The target was a CRISPR type III-associated protein from Campylobacterota, or possibly one domain of it. Its site combined a short helical stretch, neighbouring strands and several loops, with aromatic and charged side chains close together. The binder was a nanobody, numbered here sequentially along its chain, as is the target. All structures and outcomes below are computed predictions, not measurements.

Target sequence: MKYKITFLDYWHLSSGLSGGAKYDSSVVKDSLGFPYVPGKTIKGLLREYASGDLLRVCFGESGDNEGKCHFGNAVLKQATKDKIGNNQQYLFDFVSSTKIDENGVAETGSLREIEVVIPLTLYGSIDGIPETFKEEMRRLLKNIKRMGLNRTRGLGRCEVQVIGGE

Starting nanobody: QVQLVESGGGLVQAGGSLRLSCAASGFTLRNYINAWYRQAPGKEREWVAAISRSGRITRYADSVKGRFTISRDNAKNTVYLQMNSLKPEDTAVYYCNVRKRVTLFGLEEYWGQGTQVTVSA

The predicted pose of the binder on its target:
Amino acid sequence: MKYKITFLDYWHLSSGLSGGAKYDSSVVKDSLGFPYVPGKTIKGLLREYASGDLLRVCFGESGDNEGKCHFGNAVLKQATKDKIGNNQQYLFDFVSSTKIDENGVAETGSLREIEVVIPLTLYGSIDGIPETFKEEMRRLLKNIKRMGLNRTRGLGRCEVQVIGGE
Amino acid sequence: QVQLVESGGGLVQAGGSLRLSCAASGFTLRNYINAWYRQAPGKEREWVAAISRSGRITRYADSVKGRFTISRDNAKNTVYLQMNSLKPEDTAVYYCNVRKRVTLFGLEEYWGQGTQVTVSA
Repeated sequence: MKYKITFLDYWHLSSGLSGGAKYDSSVVKDSLGFPYVPGKTIKGLLREYASGDLLRVCFGESGDNEGKCHFGNAVLKQATKDKIGNNQQYLFDFVSSTKIDENGVAETGSLREIEVVIPLTLYGSIDGIPETFKEEMRRLLKNIKRMGLNRTRGLGRCEVQVIGGE
Repeated sequence: QVQLVESGGGLVQAGGSLRLSCAASGFTLRNYINAWYRQAPGKEREWVAAISRSGRITRYADSVKGRFTISRDNAKNTVYLQMNSLKPEDTAVYYCNVRKRVTLFGLEEYWGQGTQVTVSA
């Protein structure tokens, strides 16, 4: 199953949420410096709303069941990468962000800058989806409306469209 | 008149250090991100480092990480590149760049004229 993600706002994805504060300020990039959406981020977003047999079969369960689905990275088209060439740094900016505590209140002295990506269209795939689950997976994809850090309104809004059955 | 002027380039032995400066005149750097680029003879210009508007976030190309330090002094309207442990491969013209995005499709951007850095074996 092939899909595209159209970002409507600046967006920020850090690698795996496993880094310290240093990783929280950086966006994930490939070895050539281009931004992408990690397949594990897509998997995590979809898993949150998956249920029943789809969840068990496609995503797997911890410990003893591997899911059948492979969640590829969502990447820029090669033609777009070719047009950008060595100008990858123009895809990024830095914006201000405020930490919010568990009570929904802005923490004093918490104003920070984070690295963001400009609105882009990225292309990804999900392989190994059993036919009986394809329609449910399409619905889960189309329900993704935002990803990444949500510390300020207007970050990470997106639209996901399925563009192929494979 | 709006200008960026680089200084601090020159000839240095391998293992040596240089500090590049880039001073803005005719506009205020506070609202711009800064990047440094370099271009060796016969090569495409390559990105070296970037720094956020406040100076709190820095990024480096892998080839210079741990050796170069980008910084800024908004009160002096100046940005810097400290280059340590220089190698012959660092030989290039170094360009100061500043930019801000004024609309989704619009950049306000300035380039310096460049300063030569030559690292001898």

At the start, the nanobody's CDR2 loop lay against the target's Phe94 and Glu113, while CDR3 covered the target's Tyr90 and reached Pro119. Each step swapped nanobody residues in the running best, and the partners named for those residues belong to the target.

The first step was Arg56Ala + Arg99Ala. Arg56, in CDR2, only brushed Leu111 and Glu113, whereas Arg99, in CDR3, rested on Tyr90 and hydrogen-bonded to the backbone of Gln89 and Phe92. Computed binding went down sharply, and the variant had no reliable placement on the target. Arg99 had more to lose, though the paired swaps left the cause open.

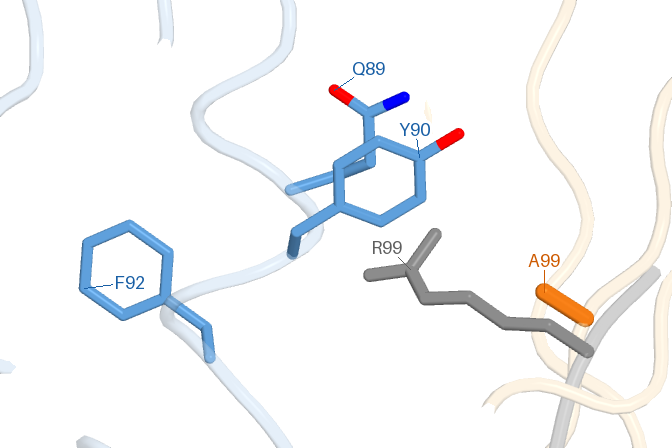
Arg99Ala beside Gln89, Tyr90 and Phe92, with the old side chain gray, the new one orange and target residues blue, as in all the close-ups. In every panel, a dashed line is a polar contact in that particular model; some don't hold up in repeat predictions, and the text doesn't count them.

Arg53Pro replaced a CDR2 arginine that formed a salt bridge with Asp93 and a hydrogen bond to the Phe94 backbone. Computed binding went up, making this the running best. The proline sat against Phe94, and the nanobody's Ile33 and Ser54 gained contact with Asp93 and Glu113 respectively. A compact ring on an aromatic side chain, perhaps with a stiffer loop, apparently outweighed the salt bridge.

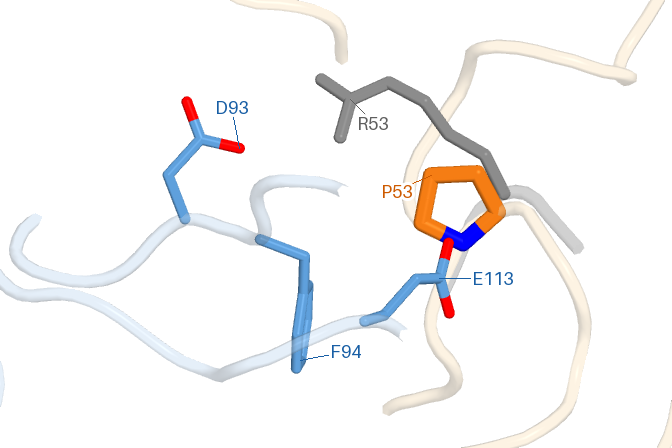
Arg53Pro with Asp93, Phe94 and Glu113.

Arg56Lys + Arg59Ser also fell in CDR2. Arg56 now hydrogen-bonded to the Leu111 backbone, while Arg59 hydrogen-bonded to Ser26 and formed a salt bridge with Glu115, despite the like charge of nearby Lys29. The result was a steep drop in computed binding, with no dependable pose. Serine has neither the reach nor the charge for that bridge, although the lysine may have contributed.

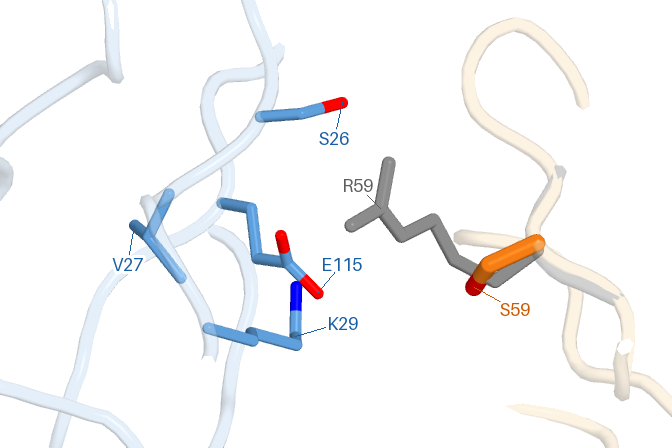
Arg59Ser laid onto the earlier pose, near Ser26, Lys29 and Glu115.

Next came Ser52Tyr + Pro53Asn + Arg101Ile. In CDR2, Ser52 and Pro53 both touched Phe94, and the serine hydrogen-bonded to Glu113. Arg101, in CDR3, lay along Tyr10 and bonded to the Tyr90 backbone. Computed binding fell a long way, and the complex became uncertain. Crowding by tyrosine, loss of the proline and isoleucine's inability to make side-chain hydrogen bonds were all plausible causes.

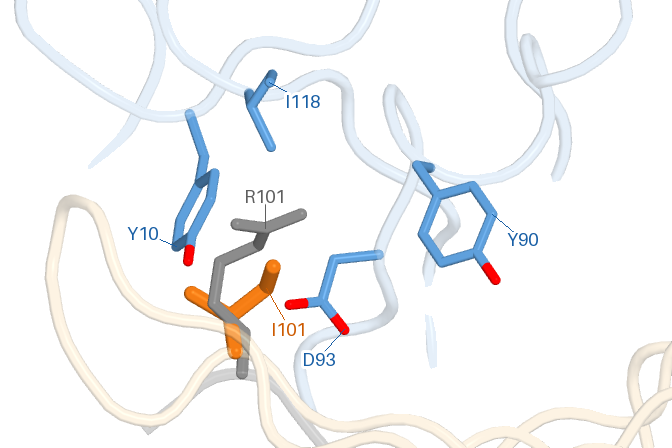
Arg101Ile on the earlier pose, with Tyr10, Tyr90 and Asp93.

Ile57Ala + Leu107Phe changed a CDR2 isoleucine touching Ser25, Phe94, Glu113 and Ile114, and a CDR3 leucine resting on Tyr90. Computed binding rose, and both swaps were carried forward. Ala57 kept only Phe94, and Phe107 stayed on Tyr90. On the nanobody, Ser52 gained close contact with Glu113 and Arg59 with Glu115 and the Ser25 backbone, while some neighbouring contacts were lost, including Arg99's bond to Phe92. Alanine may have let CDR2 settle, or phenylalanine may have suited the tyrosine ring better.

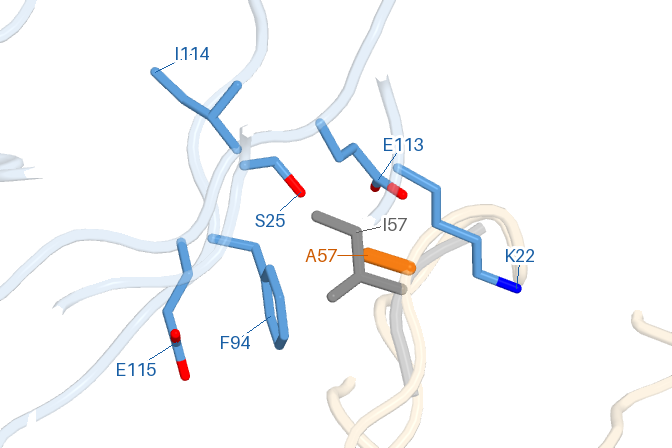
Ile57Ala among Ser25, Phe94, Glu113 and Ile114.

In Thr58Phe + Arg59Gln, the CDR2 threonine had no lasting partner, while Arg59 spanned Ser25, Ser26, Phe94 and Glu115. Computed binding went down by a wide margin. Phe58 found no steady partner either, and Gln59 retained just a hydrogen bond to Glu115. A shorter, neutral side chain probably could not replace the salt bridge and the contacts around it.

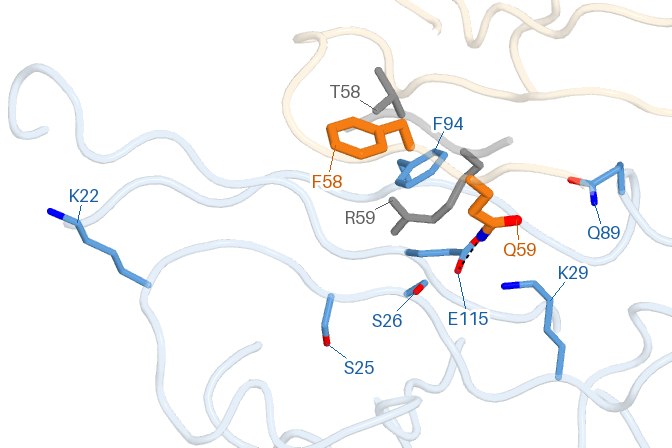
Thr58Phe + Arg59Gln with Ser25, Ser26, Phe94 and Glu115.

Ser52Trp + Arg101Phe brought in aromatic rings. Ser52 sat against Phe94 and bonded to Glu113, and Arg101 by now bonded to the backbone of Tyr90 and Phe92 and paired with Asp93. This sent computed binding far down and left no trustworthy pose. Phenylalanine could not supply those polar interactions, and tryptophan may have been too bulky.

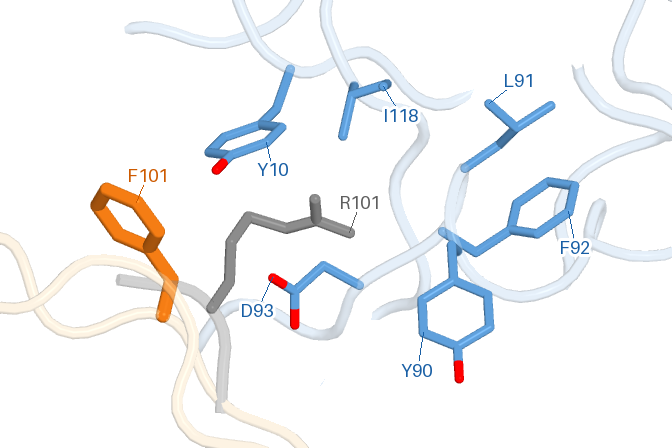
Arg101Phe placed on the earlier pose, near Tyr90, Phe92 and Asp93.

Leu104Val shortened a CDR3 side chain lying against Ile118 and Pro119. Computed binding was essentially unchanged, so the running best kept its leucine. Valine reached both partners, suggesting that this hydrophobic patch did not need the extra length.

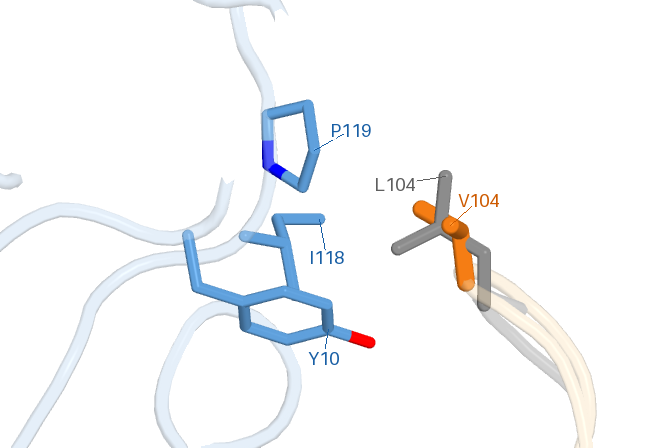
Leu104Val beside Ile118 and Pro119.

Arg99Gln stood alone, replacing the arginine that lay on Tyr90 and bonded to the Gln89 backbone. Computed binding plunged, and no pose could be trusted. Glutamine can also donate hydrogen bonds, so arginine's length or its flat, charged tip probably mattered here.

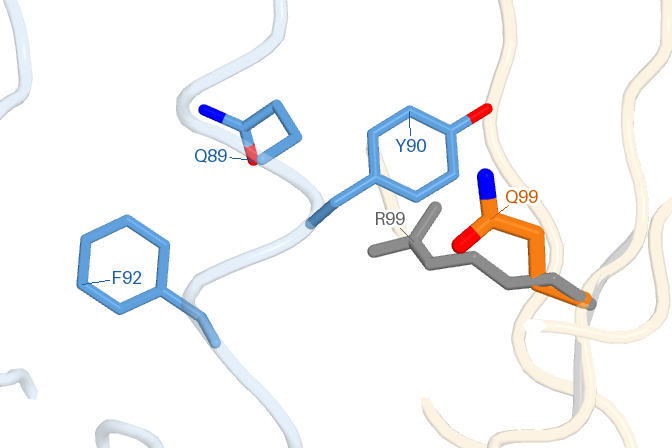
Arg99Gln overlaid on the earlier pose, with Gln89, Tyr90 and Phe92.

Arg30Ser + Ala57Ile + Phe107Leu changed a CDR1 arginine without a steady partner and restored the starting residues in place of Ala57, on Phe94, and Phe107, on Tyr90. Computed binding went down. Ser30 made no lasting contact, Leu107 met Tyr90 and Ile57 recovered its wider set of partners. The nanobody's Arg99 regained its bond to Phe92, but Arg59 and Arg101 lost backbone bonds and Ser52 its snug fit against Glu113. A residue that touches more may therefore cost its neighbours, though no swap was isolated here.

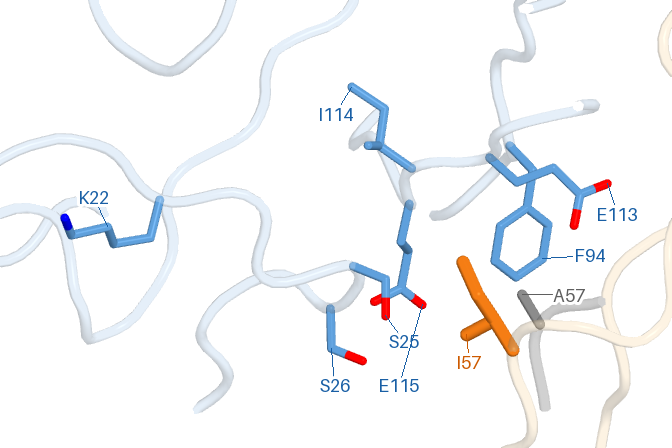
Ala57Ile with Ser25, Phe94, Glu113 and Ile114.

Asn97Phe + Leu104Trp + Phe107Leu lay entirely in CDR3. Asn97 grazed Tyr90, Leu104 covered Ile118 and Pro119, and Phe107 leaned on Tyr90. A large fall in computed binding followed, with no credible placement. Earlier designs had held a pose with Leu107, so the new bulk at 97 or 104 was the likelier cause.

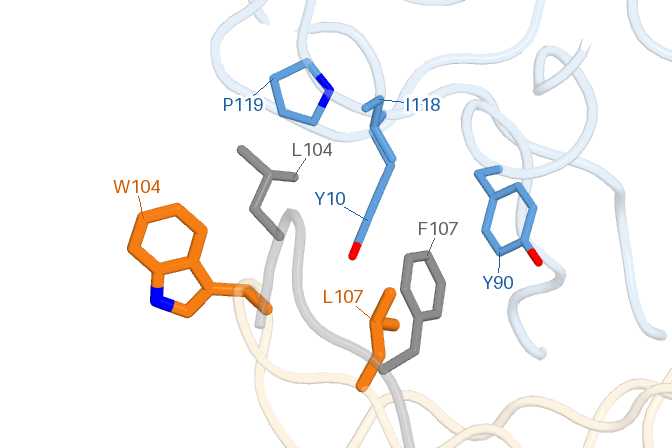
Leu104Trp + Phe107Leu on the earlier pose, near Tyr90, Ile118 and Pro119.

Ser54Asp + Ala57Leu + Arg59Gln altered CDR2, where Ser54 hydrogen-bonded to Glu113, Ala57 touched Phe94 and Arg59 paired with Glu115. Computed binding dropped heavily, and the pose was unresolved. Gln59 had already featured in a large decline, and aspartate beside Glu113 may have added charge repulsion.

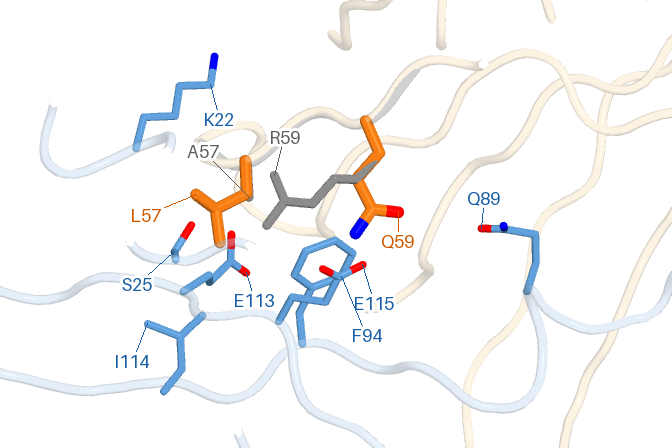
Ala57Leu + Arg59Gln laid onto the earlier pose, with Ser25, Phe94, Glu113 and Glu115.

Ser52Gly + Arg101Ser trimmed the serine bonded to Glu113 and the arginine that engaged Tyr90, Phe92 and Asp93. Down went computed binding, steeply and without a reliable pose. Small residues did not rescue these positions, so bulk alone seemed insufficient to explain the earlier losses. Lost polar contacts fitted all of them.

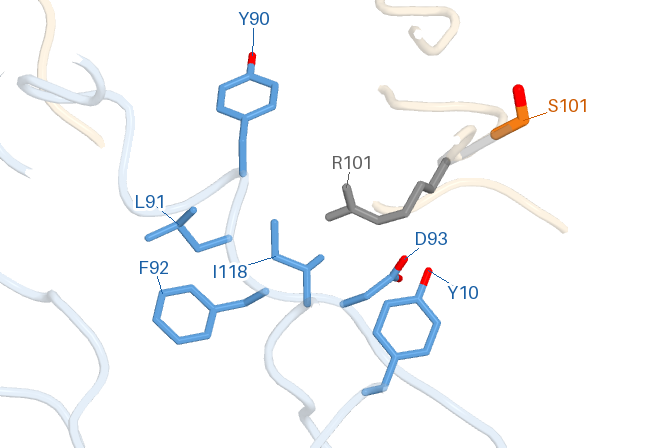
Arg101Ser set on the earlier pose, beside Tyr90, Phe92 and Asp93.

Arg101Asn changed only that arginine, with its backbone bonds and its salt bridge to Asp93. Computed binding was much lower. Asparagine touched and hydrogen-bonded to Asp93 but missed the backbone of Tyr90 and Phe92. The nanobody's Arg99 picked up a bond to Phe92, while Leu104 lost Ile118. Polarity without arginine's reach and charge was apparently not enough.

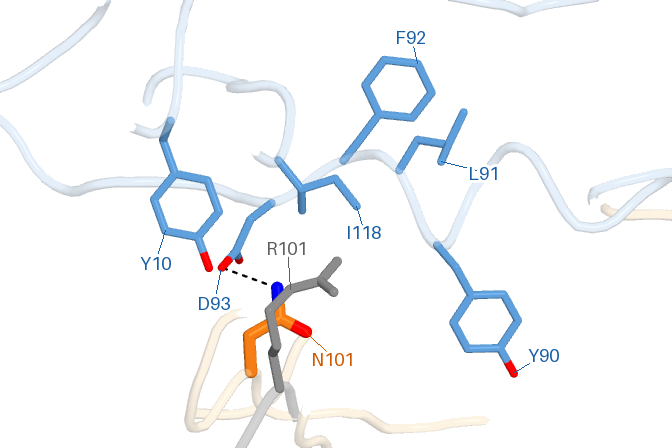
Arg101Asn with Tyr90, Phe92 and Asp93.

Arg59Asn made the same exchange in CDR2, at the residue linking Ser25, Ser26, Phe94 and Glu115. Computed binding sank, and the nanobody had no convincing position. This single swap showed that losing Arg59 could suffice for a large decline, probably because a short, neutral residue cannot form the Glu115 salt bridge.

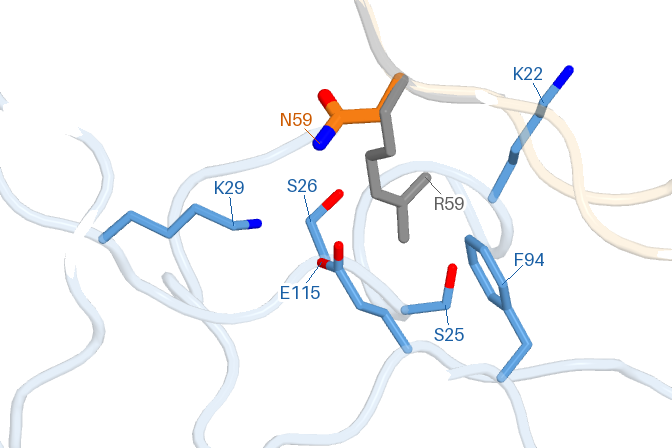
Arg59Asn on the earlier pose, among Ser25, Ser26, Phe94 and Glu115.

Arg99Thr + Leu104Ile replaced the arginine at Gln89 and Tyr90 and the leucine at Ile118 and Pro119. Computed binding went down, plainly but not drastically. Thr99 only skimmed Tyr90, Ile104 kept just Pro119, and the nanobody's framework Trp47 gained a hydrogen bond to Gln89. The thinner contacts fitted a decline, but did not explain why this variant fared better than Arg99Gln.

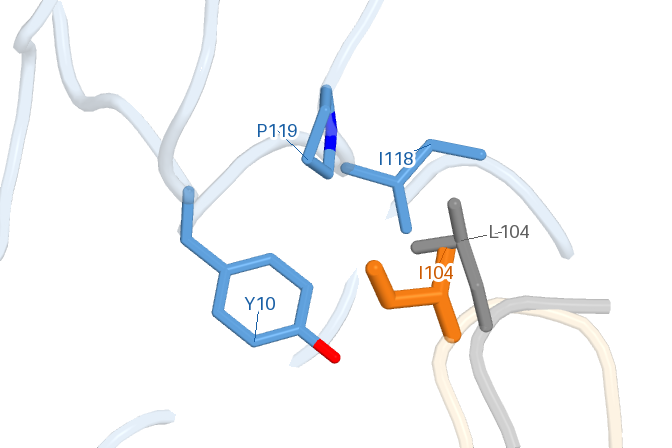
Leu104Ile near Ile118 and Pro119.

Arg101Lys + Phe107Ile kept the charge of the residue paired with Asp93 and the hydrophobic character of the one on Tyr90. Computed binding went far down, leaving the pose in doubt. Lysine lacks arginine's broad, forked tip for bonding to the backbone as well as to Asp93, but isoleucine could share the responsibility.

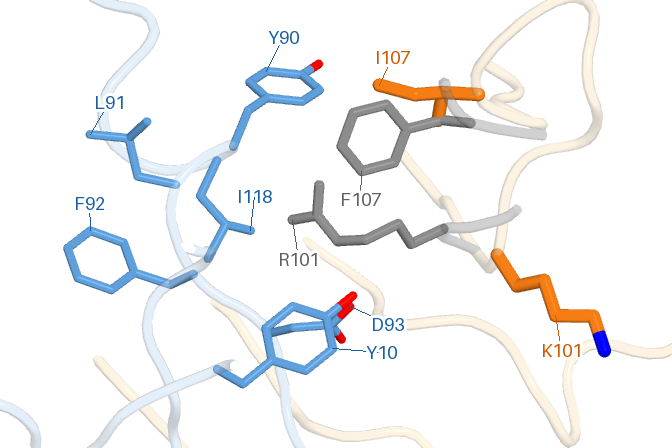
Arg101Lys + Phe107Ile laid onto the earlier pose, with Tyr90, Phe92 and Asp93.

Asn31Asp + Ser54Ala + Leu104Val involved a CDR1 asparagine with no steady contact, the serine whose side chain and backbone bonded to Glu113, and the leucine on Ile118 and Pro119. Computed binding went up, giving a new running best. Asp31 had no steady partner, and Val104 kept both of leucine's. Ala54 nestled against Glu113 and retained its backbone bond, now joined by backbone bonds from the nanobody's Gly55 and Arg56. Since Leu104Val alone had been neutral, this closer cradling of Glu113 was a plausible explanation, although Asp31 may also have helped.

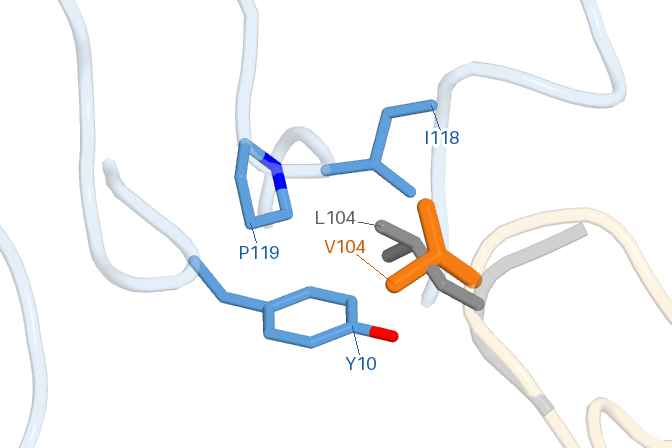
Leu104Val with Tyr10, Ile118 and Pro119.

That design was the best overall, carrying Asn31Asp + Arg53Pro + Ser54Ala + Ile57Ala + Leu104Val + Leu107Phe. Its computed binding was far above the start's, and its interface was predicted with confidence.

Final nanobody: QVQLVESGGGLVQAGGSLRLSCAASGFTLRDYINAWYRQAPGKEREWVAAISPAGRATRYADSVKGRFTISRDNAKNTVYLQMNSLKPEDTAVYYCNVRKRVTVFGFEEYWGQGTQVTVSA

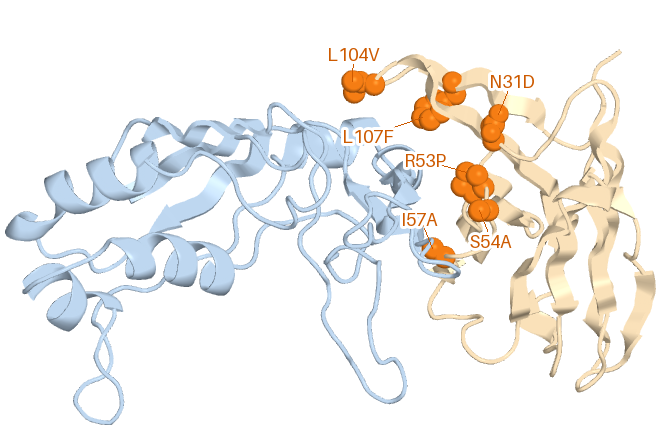
The whole final complex, with the target pale blue, the nanobody pale orange and side chains that differ from the start shown as orange spheres.

For this target, the predictions favored keeping three nanobody arginines: Arg59 for the target's Glu115 and Ser25, Arg99 for Tyr90 and the Gln89 backbone, and Arg101 for Asp93 and the backbone of Tyr90 and Phe92. Replacing any one alone with a neutral amide sharply lowered computed binding. Arg53 was different, and proline against the target's Phe94 was preferred there.

The predictions also favored a compact CDR2 whose backbone cradled the target's Glu113, with alanine at 54 and 57, and a CDR3 with phenylalanine at 107 against Tyr90, though these swaps only came in combinations. Leucine or valine at 104 served the target's Ile118 and Pro119 about equally. Ser52 looked worth keeping, but was only ever changed together with Arg101. Beyond replacing the three arginines, the changes to avoid, on less direct evidence, were large aromatics at 52, 97 or 104 and a negative charge at 54.